Changing a minibinder against a NIPSNAP domain-containing protein

The target is a NIPSNAP domain-containing protein from Actinomycetes.

Target sequence: MTAYELRIYEAATGKMALLKDALRELAAPLMAEYGMRIAGLWSTTDDRVLYWVVEHHGTGDPDANWHGFHEDPRWTKGLAERTKGDSFVAGTQSIPLAGVAGFPPW

Starting binder, the first parent: SSESLEREIKALAEELANLIEEIKDKMSEEEYEEEYIALNIGQKYGFGMTPKERIAFLKRKIKKFKKLQ

This is the structural model for those sequences.
């Protein structure tokens, strides 16, 4: 069963490029090991906010997949190395999504 | 509210720090450093976690360490 969620990340001032790099290089490969795939990722045209869709496979339980991912030292250590004490995000949201019949999910 | 969630995160982070200090003699220096990295990520760095996810992360760590006491 596949579940989807929209994540909305407001980048911390001056950190958007680093945030994108961390998602591309650190998070995405590791997310794949926890049954998660980035189905799409966009920034607003002012490059201040990321909107991205996560596709959850396996159990299809977003909480369980994230719990495993967040417990992995590769994520915690890699994040600490990249951030050096300065968060790349100023705000985060997650909104569960349901597919609409007749339209493929992203 | 946002203030309520941040107060809960602060309280959980303080509880976790106390637990880490209680068992620090049972850890290598590297393990001790890794736990404070995780604590800071749950409390301060917020990369990729919503406030609800930060609370859950800290609670799981606290539960793990209470079993180690």
């Amino acid at each position: 069963m596949t579940a989807y969620e929209l994540r909305i990340y407001e980048a911390a001032t001056g950190k958007m490029a680093l945030l994108k790099d961390a998602l591309r290089e650190l998070a995405a490969p590791l997310m794949a090991e926890y049954g998660m795939r980035i189905a799409g990722l966009w920034s607003t045209t002012d490059d201040r906010v990321l909107y991205w869709v996560v596709e959850h496979h396996g159990t299809g339980d977003p909480d369980a997949n994230w719990h495993g991912f967040h417990e992995d030292p590769r994520w915690t250590k890699g994040l600490a190395e990249r951030t050096k004490g300065d968060s790349f995000v100023a705000g985060t949201q997650s909104i569960p999504l349901a597919g609409v019949a007749g339209f493929p999910p992203w | 509210s946002s203030e309520s969630l941040e107060r809960e995160i602060k309280a959980l982070a303080e509880e976790l720090a106390n637990l880490i200090e209680e068992i620090k003699d049972k850890m290598s220096e590297e393990e001790y450093e890794e736990e404070y990295i995780a604590l800071n990520i749950g409390q301060k760095y917020g990369f990729g976690m919503t406030p609800k996810e930060r609370i859950a992360f800290l609670k799981r760590k606290i539960k793990k360490f209470k079993k180690l006491q």

Every structure and effect described here comes from computational prediction, not from measurement.

1. Q: Is K52R predicted to be a help, a hindrance or neither for binding the target? A: Neither, really, so the parent stays. Neither lysine nor arginine at this site in the binder's helix 3 makes a lasting contact with the target, and the positive charge is preserved. A backbone hydrogen bond from binder M49 to target T92 disappears without evident cost.

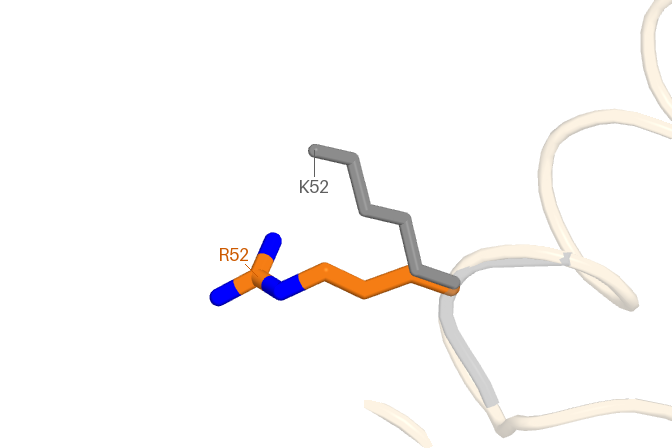
K52R, with the old side chain gray and the new one orange; target residues are blue in close-ups, but none is near enough to appear here. Here and below, any dashes link polar atoms that lie close in one sampled model; the text follows the consensus of the predictions, so the two can differ.

2. Q: Is the F47Y variant modelled to bind more tightly than the parent? A: No, about as tightly, and it is set aside. In the binder's loop, phenylalanine rests against target L19, A22, L79 and F88. Tyrosine keeps L79 but trades the others for T83 and S87, polar neighbors that may suit its hydroxyl. Binder I41, Y45 and M49 also shed contacts.

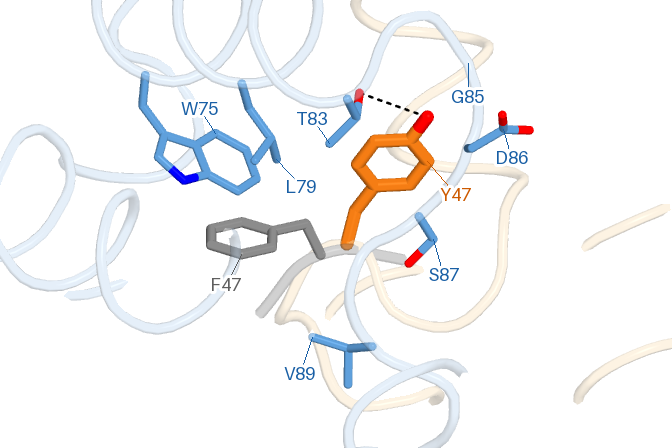
F47Y among target residues including L79, T83 and S87.

3. Q: Is the E34Q variant expected to keep, gain or lose binding? A: Likely to keep it, and the parent is unchanged. Glutamate in the binder's helix 2 lies against target K77 and forms a salt bridge with it. Uncharged glutamine keeps the contact without the bridge, which suggests that this charge pair adds little.

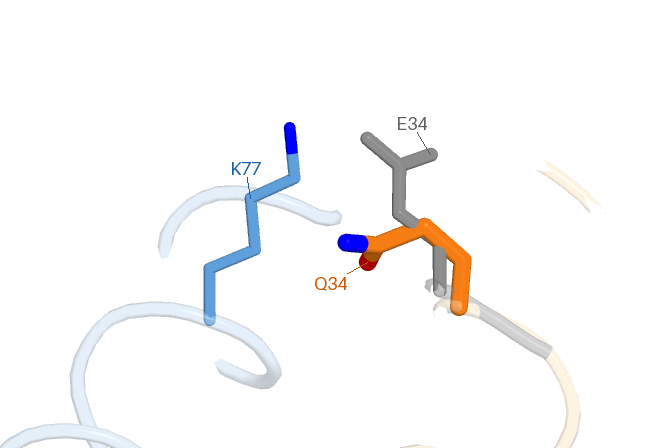
E34Q beside target K77.

4. Q: What is the predicted verdict on E53M: help, hindrance or neither? A: A hindrance, so it is dropped. Glutamate in the binder's helix 3 pairs with target R7 and touches H70, though it sits near the like charge of target E5. Methionine touches W66 and H70 but cannot form the salt bridge, and the binder's loop loses backbone hydrogen bonds to target Y9 and T92. The R7 pairing seems to outweigh any repulsion from E5.

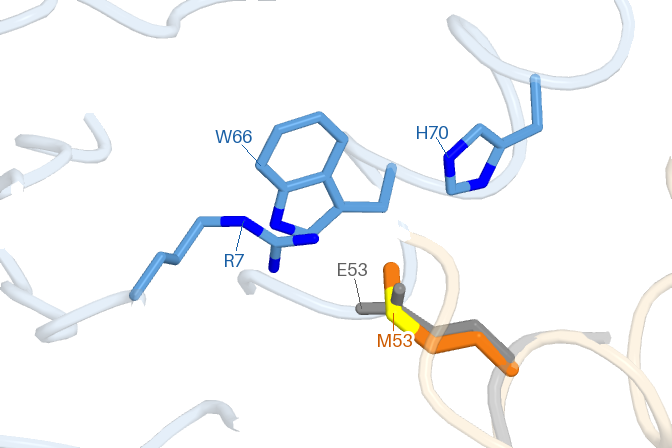
E53M with target R7, W66 and H70.

5. Q: Is the A56S variant predicted to bind more tightly than the parent? A: Yes, more tightly, and it becomes the parent. Alanine and serine at this site in the binder's helix 3 both only graze target H67. A small hydroxyl could suit a histidine neighbor, but the contacts in this variant do not explain the gain.

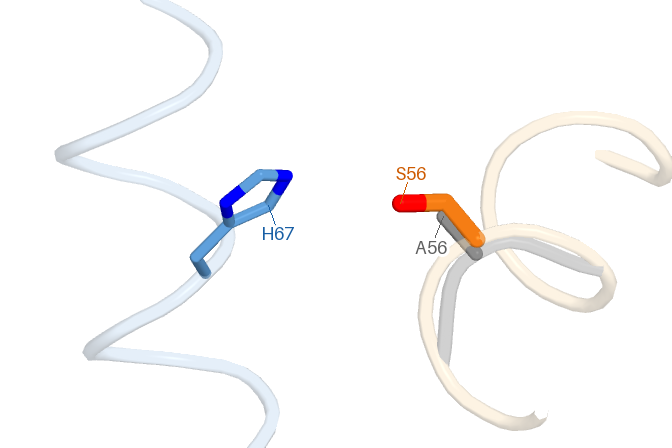
A56S beside target H67.

6. Q: Should the I37D variant be expected to keep, gain or lose binding? A: Likely to lose binding, so the A56S parent stays. Isoleucine in the binder's helix 2 sits against target T76, whereas aspartate touches A80 instead. New contacts from binder Y45 and R60 do not compensate. The branched, nonpolar side chain probably fits T76 better.

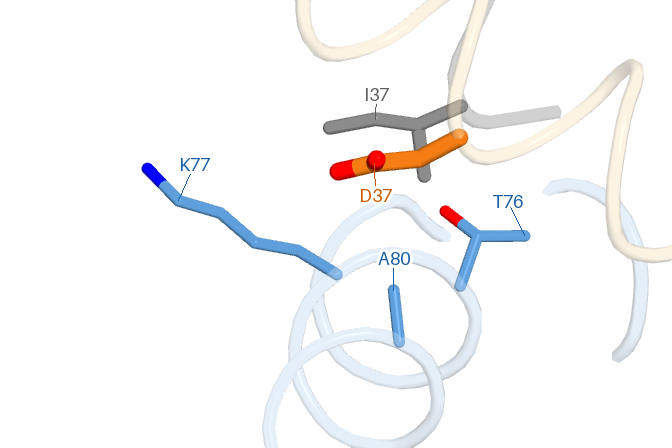
I37D with target T76, K77 and A80.

7. Q: Does I37L help predicted binding, hinder it or do neither? A: It hinders, and is discarded. Leucine is as large and as nonpolar as isoleucine, yet it leaves target T76 for K77 and A80. Binder E30 also loses its salt bridge to target K77. Shape, beyond hydrophobicity alone, appears to matter here.

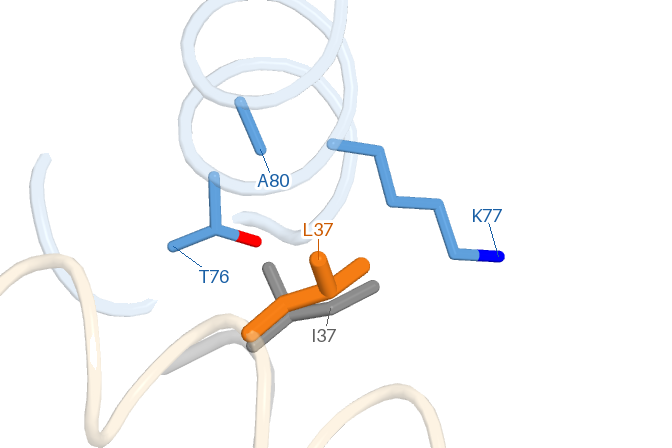
I37L near target T76, K77 and A80.

8. Q: Does the I41G variant bind more tightly than the parent in the prediction? A: No, less tightly, so isoleucine stays. From the binder's helix 2, it covers a largely nonpolar patch of target W75, T76 and L79. Glycine gives up all of this, and binder M49 loses target W75 too. The change probably leaves a gap and may also loosen the helix.

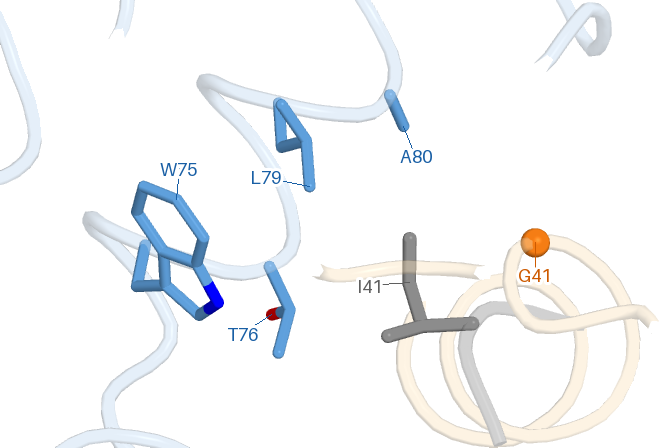
I41G facing target W75, T76, L79 and A80.

9. Q: Is the M49S variant expected to keep, gain or lose binding? A: Likely to lose a great deal, and it is dropped. Methionine in the binder's loop lies against target H70 and W75. Serine keeps H70 and gains backbone hydrogen bonds to Y9 and T92, but neither it nor binder I41 now touches target W75. The added bonds apparently cannot replace the fit of a long, flexible, nonpolar side chain.

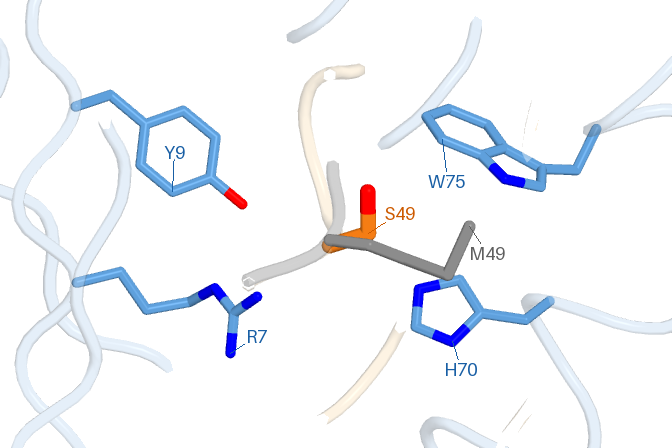
M49S with target R7, Y9, H70 and W75.

10. Q: Is I37K predicted to help, hinder or make no difference? A: To hinder, so the parent stands. Like aspartate and leucine, lysine loses target T76 and touches A80. Its positive charge may also be unwelcome near target K77, whose salt bridge with binder E30 is lost. The shared loss of T76 suggests that isoleucine's fit there is what counts.

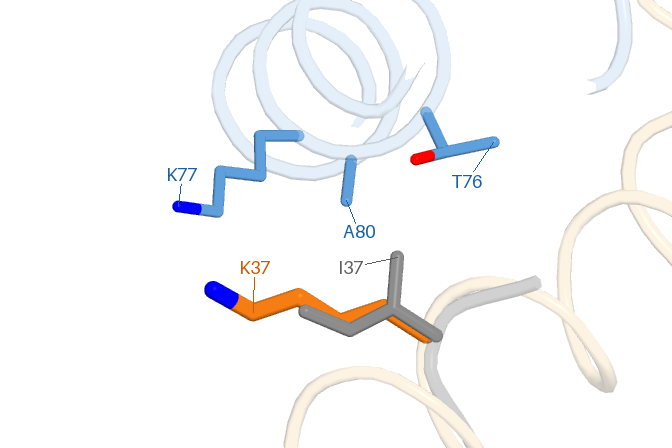
I37K alongside target T76, K77 and A80.

11. Q: Is the E30R variant modelled to bind more tightly than the parent? A: No, less tightly, and it is not kept. Glutamate in the binder's helix 2 forms a salt bridge with target K77, while arginine finds no lasting partner. Binder I41 and M49 also lose target W75, and binder R60 loses its bridge to target E71. Repulsion from K77 may be unsettling the wider interface.

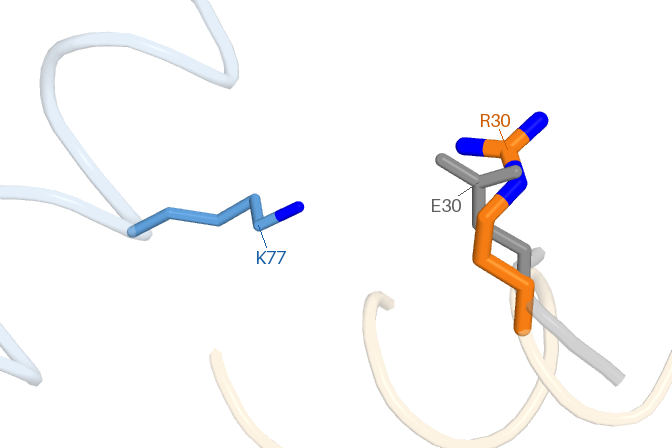
E30R and target K77.

12. Q: Would the M49I variant be expected to keep, gain or lose binding? A: Likely to lose heavily, so methionine stays. Isoleucine keeps target H70 and adds a backbone hydrogen bond to T92 but, like serine, misses W75. Being nonpolar is apparently not enough: this loop position seems to need methionine's reach and flexibility.

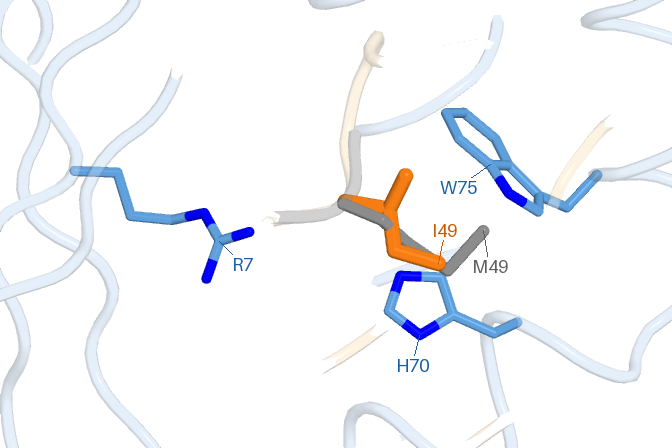
M49I with target R7, H70 and W75.

13. Q: What is the predicted verdict on R60Y: help, hindrance or neither? A: A help, and A56S+R60Y becomes the parent. Arginine in the binder's helix 3 touches and hydrogen-bonds to target H67 and forms a salt bridge with E71. Tyrosine lies against both and hydrogen-bonds to E71. Binder K61 now bridges to target E71, and binder E34 reaches target P73. The ring may offer a better surface while lysine takes over the charge pairing. The gain comes despite binder E53 losing target H70 and binder I41 and M49 losing target W75, so the W75 contact cannot be methionine's whole contribution.

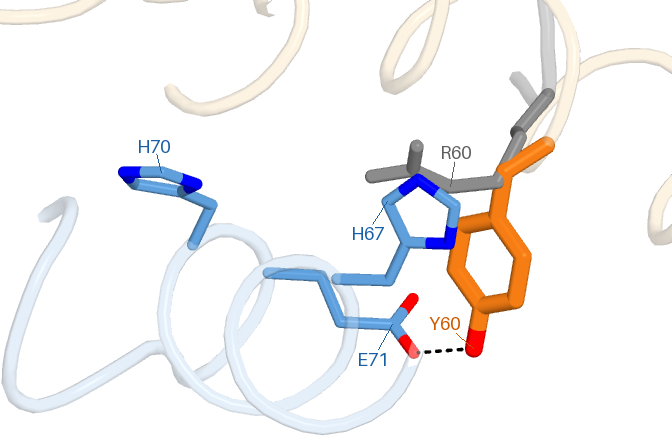
R60Y with target H67, H70 and E71.

14. Q: Is the E34N variant predicted to bind more tightly than the parent? A: No, about as tightly, and the parent stays. The shorter, neutral asparagine still touches target K77 but gives up the salt bridge and P73, while binder I37 loses target K77. As with glutamine, the charge here seems dispensable.

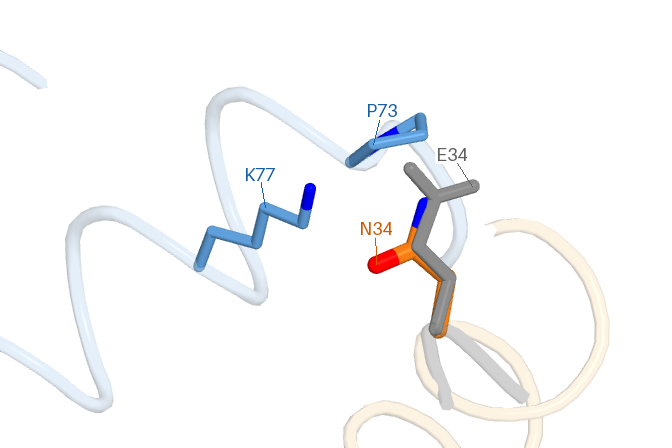
E34N beside target P73 and K77.

15. Q: Is the G48I variant expected to keep, gain or lose binding? A: Likely to lose a great deal, so it is discarded. This glycine in the binder's loop makes backbone hydrogen bonds to R7, Y9 and T92 on the target's strands. Isoleucine keeps the first two and adds contacts with H70 and W75, while the T92 bond passes to binder M49. The contacts alone do not explain so large a loss; a branched side chain may crowd the site or strain the loop.

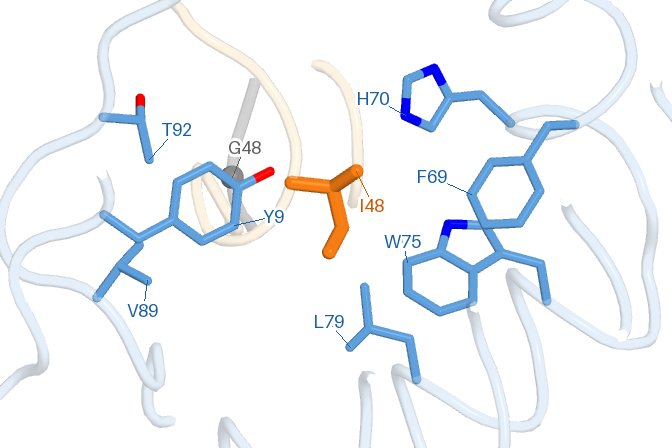
G48I among target residues including Y9, H70, W75 and T92.

16. Q: For predicted binding, is F47Q a help, a hindrance or neither? A: Neither, really, and it is not carried forward. In this parent, the loop's phenylalanine touches target L79 and T83. Glutamine keeps only L79, and binder E30 loses its bridge to target K77. An aromatic ring appears unnecessary, and all three residues tried here reach L79.

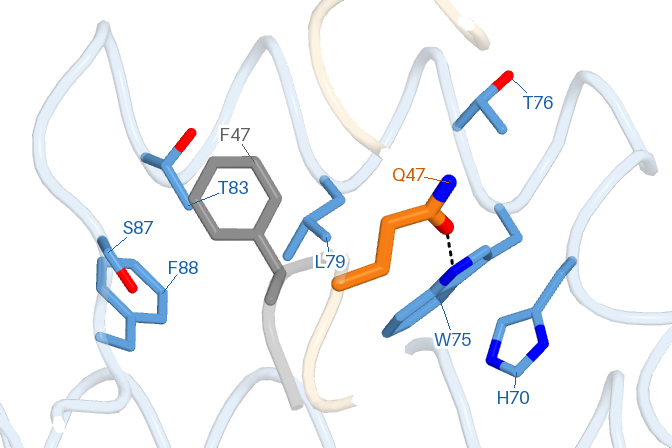
F47Q among target residues including L79, T83 and F88.

17. Q: Does the A38L variant bind more tightly than the parent in the prediction? A: No, less tightly, so alanine stays. In the binder's helix 2, it only brushes target T76. Leucine reaches target E71, but binder E34 loses target P73 and its close fit against K77, and binder I37 loses target T76. The extra bulk probably nudges the helix out of place.

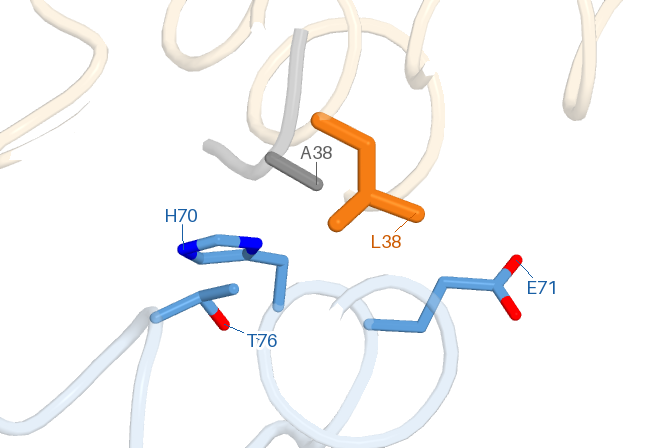
A38L with target H70, E71 and T76.

18. Q: Should the F57W variant be expected to keep, gain or lose binding? A: Likely to lose binding, and the parent stands. Phenylalanine in the binder's helix 3 rests against target H70 and E71. Tryptophan keeps both and adds H67, so the contacts do not account for the loss. The larger ring may fit the space less comfortably.

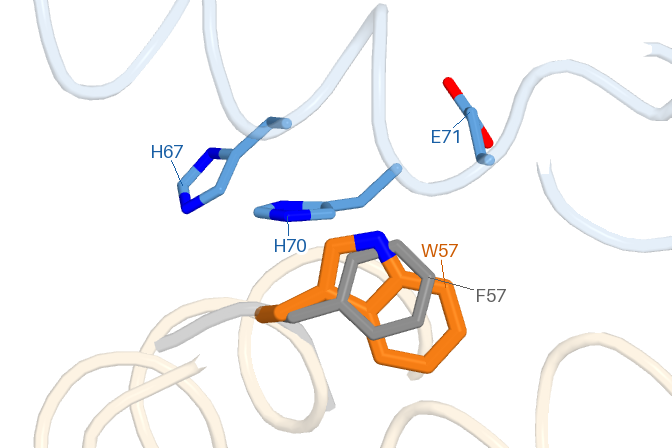
F57W with target H67, H70 and E71.

The best design overall is A56S+R60Y, with a confidently modelled interface and far better predicted binding than the starting binder.

Final sequence: SSESLEREIKALAEELANLIEEIKDKMSEEEYEEEYIALNIGQKYGFGMTPKERISFLKYKIKKFKKLQ

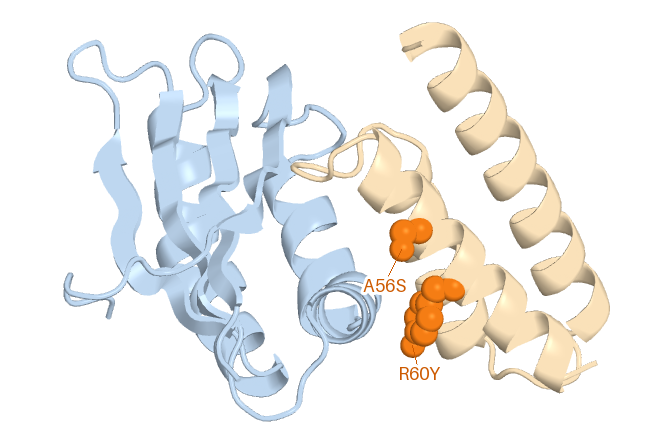
The final complex, with the target pale blue, the binder pale orange and the side chains that differ from the start as orange spheres.

What does this target want from a binder? In the binder's loop, the predictions most strongly favor glycine at 48, with its backbone bonded to target R7, Y9 and T92, and methionine at 49 against target H70. Bulk at 48, or a short or branched residue at 49, brings the largest predicted losses.

In the binder's helix 2, they favor isoleucine at 37 against target T76, isoleucine at 41 over target T76 and L79, small alanine at 38, and glutamate at 30 facing target K77. In helix 3, they favor glutamate at 53 for target R7, phenylalanine at 57 against target H70 and E71, and tyrosine at 60 against target H67 and E71. Serine is preferred at 56 and hydrogen-bonds to target H67 in the final model. Binder K61 and K64 form salt bridges with target E71, though neither is tested directly.

Binder positions 34, 47 and 52 tolerate the changes tried. Elsewhere, the predictions argue against reversing the charge at 30, removing it at 53, reshaping 37, stripping the side chain from 41 or enlarging 38 or 57, even when the change adds a contact.